# Fitting a minibinder to an HU family protein

How do you cover a surface where oily side chains lie among charges and exposed backbone? A binder must shield the first from water while leaving the others solvated or paired. Here the surface belongs to an HU family DNA-binding protein from Dysgonomonas, and the binder is a helical minibinder of 93 residues.

Target sequence: MMDESKLCDNIRNSLKAKGIDLSERDISNLYASTMSNMYTILDEGKTIDISDFGSFWRKKTEPASVTFFKPIERLLERINTRKK

Starting binder: SDDDEDDAEEALENMEDALKNFKKLKNSGAPIKETPKAQRKAQFDGAVVFAKILEIAKKGRVSKRVRKIAKKFRKALDELDDEAEDYLEELES

This is the structural model for those sequences.
């Protein structure tokens, strides 16, 4: 299981490679805020559409719900051998 | 680079572990507040895998190793969808 610390390290390193050097604490807070907002949007029954990436949405039944992620198919197919 | 491909493979392992944990909680009858959280974690881990693969693809040619990772990602994502639907059906029955 990827823990939150490892993911935050990856984000920090990606930004550092672009010349943006945020502290570990700043990255952790950004991650936590992002996740909290995503959960709130999904809990409201809304879809999260991320341009050039994919979509998240919820499917509900009483008393629970599940979350789905759909990557953009054209991008996923670009990675497959078909596009050689 | 090899480092990027290692990161993508690690992300896939994390997704597969999260999927395994979700299945374990679902099949063991874990509390209603825990199983959906584990399912959501697995889905977000899956999104991370896709992000890593996409980042590699934007830099240049996708290696055979990365194509294999992408194939396993699709399989894991399909399984996660199936297991999530099974969970909802269990709750409705």
């Amino acid at each position: 299981m990827m823990d939150e610390s490892k993911l935050c390290d990856n984000i920090r390193n990606s930004l550092k490679a672009k010349g943006i050097d945020l502290s570990e604490r700043d990255i952790s807070n950004l991650y936590a805020s992002t996740m909290s907002n995503m959960y709130t949007i999904l809990d409201e029954g809304k879809t999260i559409d991320i341009s050039d990436f994919g979509s998240f949405w919820r499917k509900k039944t009483e008393p629970a719900s599940v979350t789905f992620f759909k990557p953009i198919e054209r991008l996923l197919e670009r990675i497959n051998t078909r596009k050689k | 680079s090899d480092d990027d491909e290692d990161d993508a493979e690690e992300a896939l392992e994390n997704m597969e572990d999260a999927l395994k944990n979700f299945k374990k909680l679902k099949n063991s009858g874990a509390p209603i507040k825990e199983t959906p959280k584990a399912q959501r974690k697995a889905q977000f881990d899956g999104a991370v895998v896709f992000a890593k693969i996409l980042e590699i693809a934007k830099k240049g040619r996708v290696s055979k190793r990365v194509r294999k990772i992408a194939k396993k990602f699709r399989k894991a994502l399909d399984e996660l969808d199936d297991e999530a639907e099974d969970y909802l059906e269990e709750l409705e029955s």

All structures and binding outcomes here are computed, not measured. Each variant is compared with its parent, the best design so far.

## Y87E

Tyr87, in binder helix 3, only grazes target Ala64 and Val66. How does glutamate here change binding?

It erodes predicted binding, so the parent stays. The variant cannot be placed reliably on the target. Such light contacts explain little, though a charge may be unwelcome beside nonpolar residues.

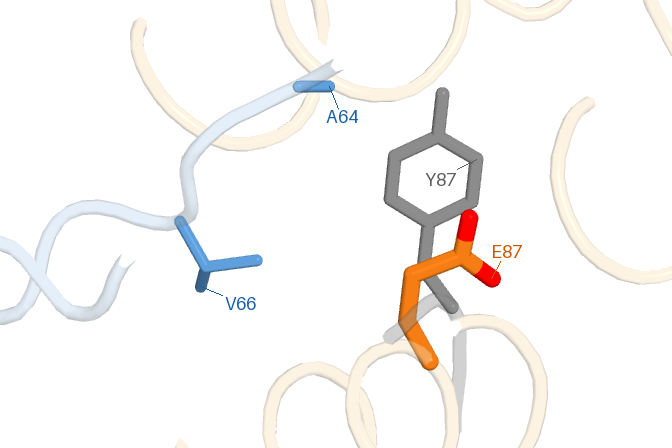
Y87E beside target Ala64 and Val66, with the old side chain gray, the new one orange and target residues blue. These views use one predicted model apiece and draw its polar contacts as dashes; a bond that most other predictions lack is treated as absent in the text.

## Q39S

Gln39, in binder helix 2, rests against target Val66 and Thr67 and hydrogen-bonds to the latter's backbone. True or false: the serine variant binds about as well as the parent?

True, as modelled, and the parent is kept. Serine merely brushes both residues, suggesting that the hydrogen bond is dispensable.

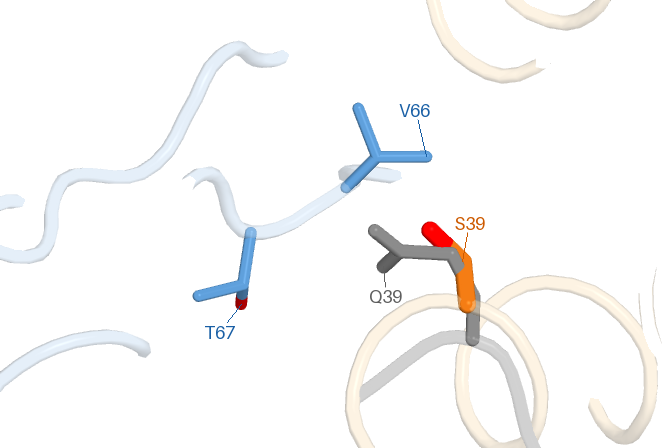
Q39S with target Val66 and Thr67.

## P36L

Pro36, early in binder helix 2, skims target Ala64 and Ser65. Does leucine give better affinity?

No, predicted affinity is poorer, and proline stays. No dependable pose emerges. Proline's compact, rigid ring may matter more than its faint contacts.

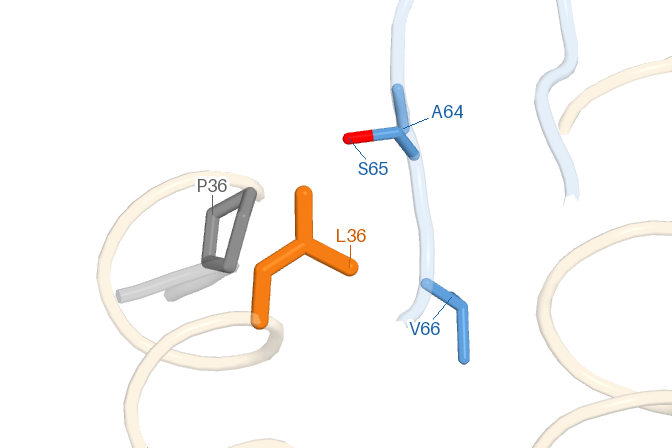
P36L with target Ala64, Ser65 and Val66.

## E10R and A84I

Binder Glu10, in helix 1, forms a salt bridge with target Lys6, while Ala84, in helix 3, sits against target Val66 and Phe68. What do these substitutions do to the interaction?

They loosen the modelled interaction and are dropped. The binding pose becomes uncertain. Arginine could repel the lysine, or isoleucine could crowd the target strand, but neither is tested alone.

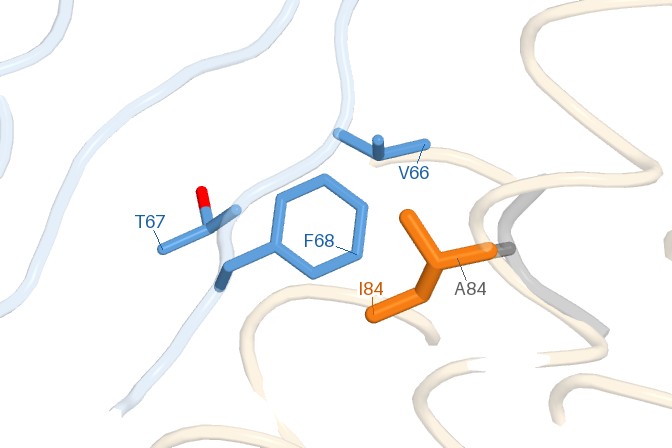
A84I laid onto the parent's pose, with target Val66, Thr67 and Phe68.

## I32Q

Ile32, in a binder loop, touches target Pro63 and Ala64. How does glutamine change binding?

It leaves predicted binding about as it is, and the parent stands. Gln32 retains only target Pro63, so this position probably depends little on hydrophobicity.

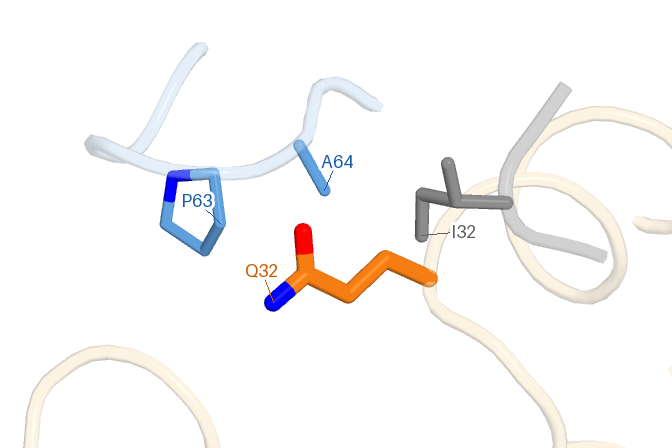
I32Q with target Pro63 and Ala64.

## L91F

Leu91, at the end of binder helix 3, leans on target Thr61. Is it true that the phenylalanine variant and the parent bind about equally?

No, the variant is predicted to bind better and becomes the parent. Phe91 reaches target Thr61, Pro63 and Ala64, and binder Tyr87 and Leu88 gain packing nearby. The broad ring probably covers this turn well enough to outweigh binder Glu92's lost hydrogen bond to target Thr61.

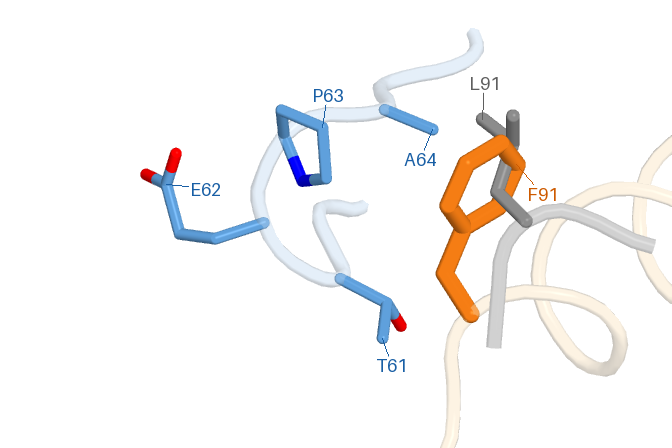
L91F with target Thr61, Glu62, Pro63 and Ala64.

## K52W and L54R

In binder helix 2, Lys52 has no lasting target contact, while Leu54 meets target Phe53, Leu75 and Ile79. Does this pair of substitutions improve affinity?

Yes, computed affinity is better, and both are carried forward. Trp52 lies against target Asn10, and Arg54 hydrogen-bonds to the backbone of target Asp52 while still touching target Leu75. Arginine can both pack with its stem and bond with its tip, but either substitution could account for the gain.

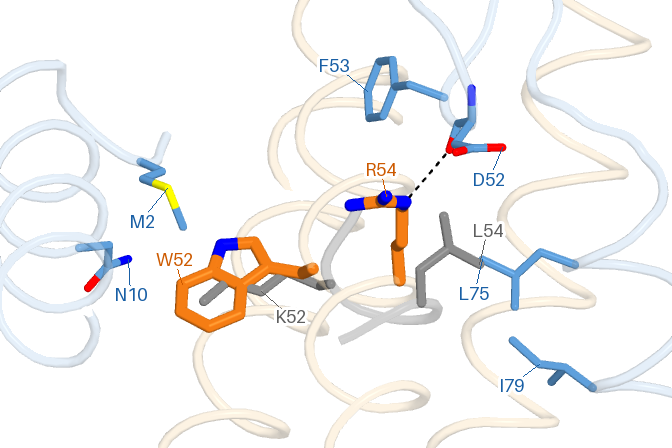
K52W and L54R with target residues including Asn10, Asp52 and Leu75.

## Q43M

Binder Gln43, in helix 2, lies along target Thr67 and Phe68, hydrogen-bonding to the former's backbone. What does methionine do to the interaction?

Nothing notable; the predicted interaction holds, and glutamine stays. Met43 touches target Thr67, Phe68 and Phe69, so added packing may offset the missing bond.

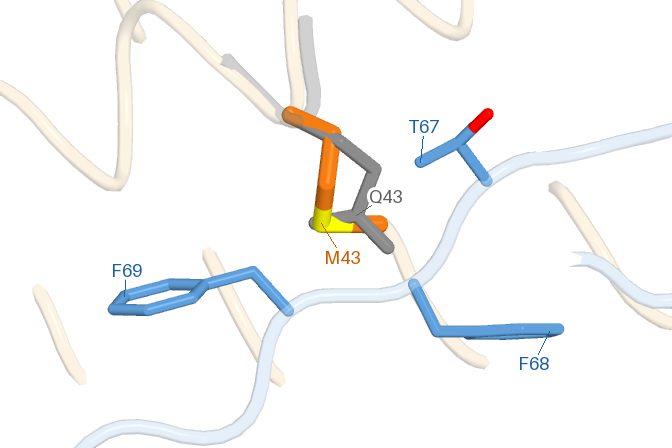
Q43M with target Thr67, Phe68 and Phe69.

## K41F and Q43V

Binder Lys41, also in helix 2, touches target Met1, and Gln43 holds the target strand at Thr67 and Phe68. How does replacing both change binding?

It erodes predicted binding severely, and both substitutions are discarded. No trustworthy pose remains. Valine's side chain cannot hydrogen-bond and suits helices poorly, but the pair does not reveal which substitution is responsible.

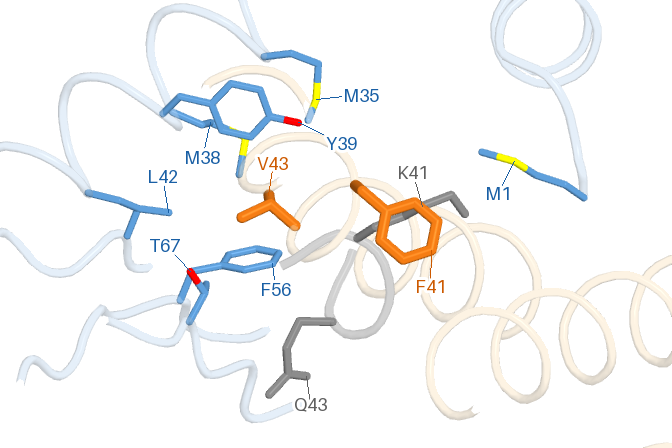
K41F and Q43V laid onto the parent's pose, with target residues including Met1, Tyr39 and Thr67.

## F50L and V62F

Binder Phe50, in helix 2, nestles among target Phe53, Phe69, Pro71, Ile72, Leu75 and Leu76. Val62, in a binder loop, touches target Ile79. True or false: variant and parent bind about equally?

True, by prediction, so the parent remains. Leu50 lets go of target Ile72 and Leu76, while Phe62 meets target Arg78. Gains and losses may cancel.

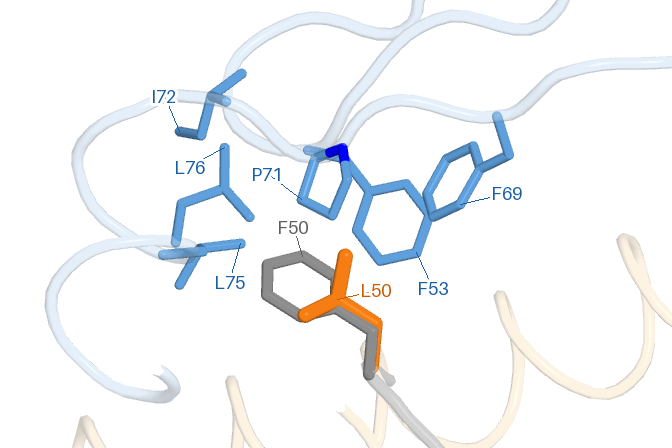
F50L among target Phe53, Phe69, Pro71, Ile72, Leu75 and Leu76.

## K41F

Return to binder Lys41 and its contact with target Met1. Does phenylalanine alone give better affinity?

No, predicted affinity is far poorer, and lysine stays. The binder finds no convincing placement. K41F could therefore explain the loss seen with Q43V, leaving valine's own effect unknown. The lysine's modest contact does not explain so large a drop.

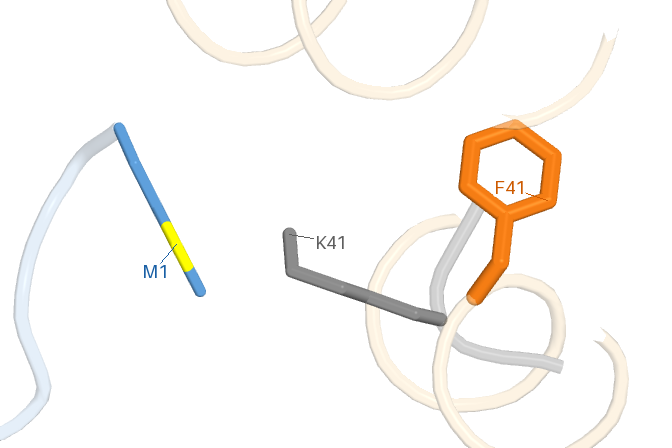
K41F laid onto the parent's pose, with target Met1.

## Q39F

Binder Gln39 still contacts target Val66 and bonds to the backbone of target Thr67. What does phenylalanine do to the interaction?

It greatly loosens the computed interaction, so the parent is kept. The complex has no reliable arrangement. Since serine was tolerated, the ring's bulk is a likelier cause than the missing hydrogen bond.

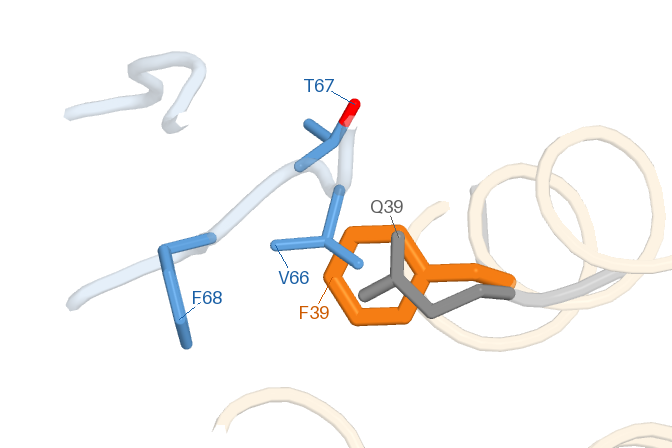
Q39F laid onto the parent's pose, with target Val66, Thr67 and Phe68.

## A51Y

Ala51, in binder helix 2, touches target Phe53. How does tyrosine change binding?

It boosts predicted binding, giving a new parent. Tyr51 keeps that contact, reaches target Leu7 and hydrogen-bonds to target Asn10. Binder Glu55 also bonds to that asparagine, and binder Gln43 to the backbone of target Phe69. A ring with a polar tip seems suited to this border between oily and polar surface.

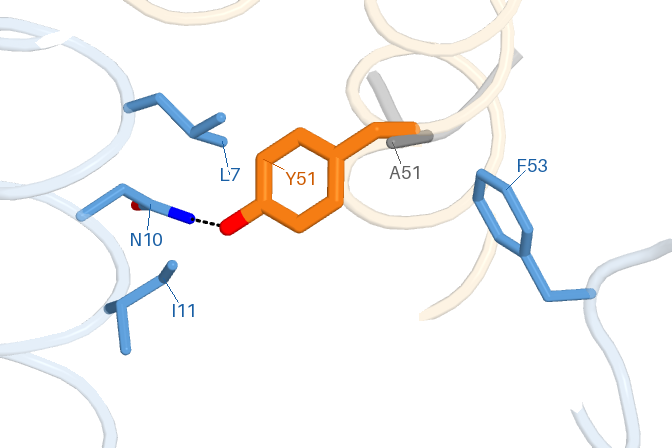
A51Y with target Leu7, Asn10, Ile11 and Phe53.

## Q39N and V48R

In binder helix 2, Gln39 meets target Val66 and Thr67, and Val48 touches target Met2. Is it true that this variant binds about as well as its parent?

No, it is expected to bind better, and both substitutions are kept. Asn39 preserves the backbone bond to target Thr67. Arg48 lies against target Leu7 and hydrogen-bonds to target Tyr31, while binder Trp52 gains target Lys6 and Leu7. Fuller coverage of these helices may help, though neither substitution is isolated.

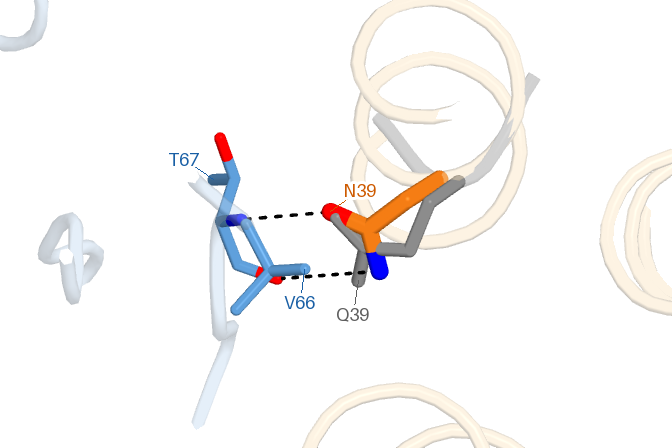
Q39N with target Val66 and Thr67.

## R48E and L88A

Binder Arg48 engages target Leu7 and Tyr31. Leu88, in binder helix 3, spans target Lys59, Thr61, Ala64, Ser65 and Val66. Do these substitutions improve affinity?

No, modelled affinity is poorer, and the parent stands. Glu48 shifts to target Met2 and Asp3, bonding to the latter's backbone, and Ala88 keeps only target Lys59 and Val66. Thinner strand packing, the loss of arginine's contacts, or both could be responsible.

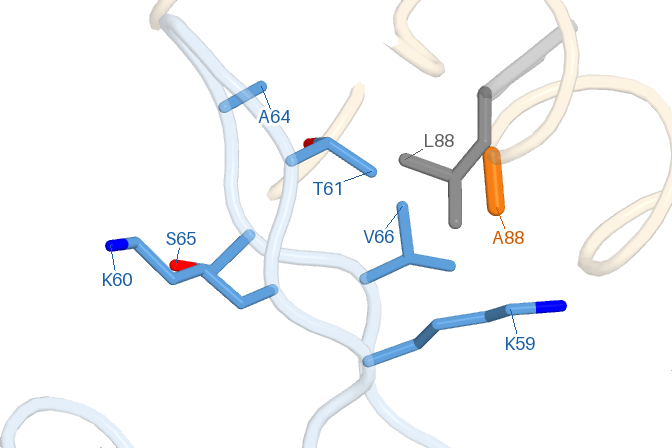
L88A with target residues including Lys59, Thr61, Ala64 and Val66.

## D7W

Asp7, in binder helix 1, forms a salt bridge with target Lys6. What does tryptophan do to the interaction?

It sharply loosens the predicted interaction and is rejected. Trp7 finds no stable partner, and binder Glu10 also loses its bridge to that lysine. These charge pairs probably help anchor helix 1.

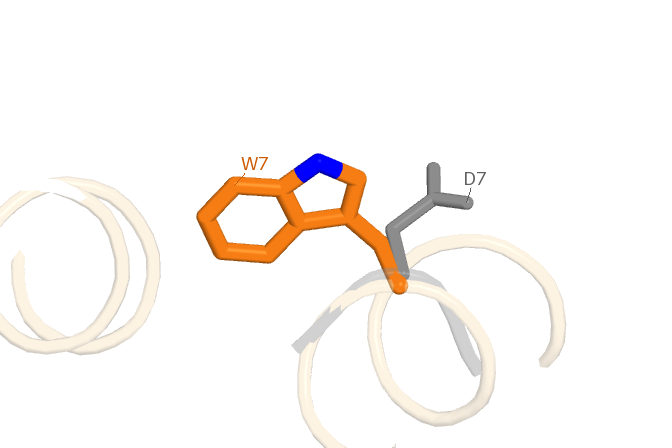
D7W with the parent laid onto the new pose and no target residue near enough to draw.

## What does this target want?

The best design carries Q39N, V48R, A51Y, K52W, L54R and L91F, and is predicted to bind far better than the start, with a confidently modelled interface.

Final binder: SDDDEDDAEEALENMEDALKNFKKLKNSGAPIKETPKANRKAQFDGARVFYWIREIAKKGRVSKRVRKIAKKFRKALDELDDEAEDYLEEFES

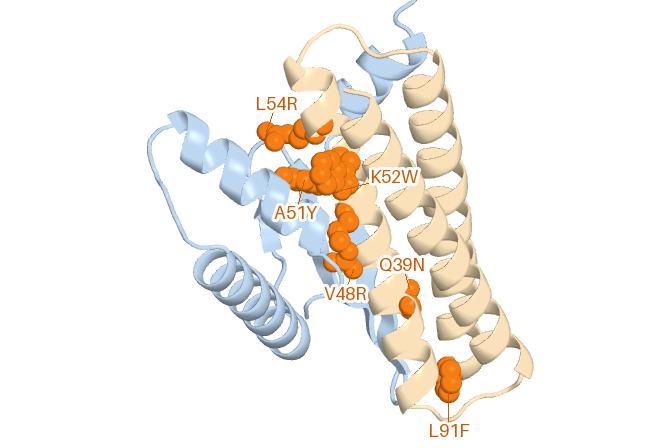
The final complex, with the target pale blue, the binder pale orange and side chains changed from the start as orange spheres.

The predictions favor a hydrophobic center, with binder Phe44, Ala47 and Phe50 covering the patch around target Phe53, Phe56 and Phe69. Around it they favor side chains that both pack and hydrogen-bond: binder Tyr51, and Arg48 and Arg54, which, like Trp52, arrived in paired substitutions.

Along the target strands, they favor a modest polar residue at binder position 39, glutamine or methionine at 43, leucine at 88 and an aromatic ring at 91. Acidic residues at binder positions 7 and 10 suit target Lys6.

On the binder, the predictions argue against phenylalanine at 39 or 41, tryptophan at 7, leucine at 36 and glutamate at 87, as well as the pairs E10R with A84I and R48E with L88A. Extra bulk appears to pay where it reaches more target surface, and to cost where it crowds a strand or displaces a charge pair.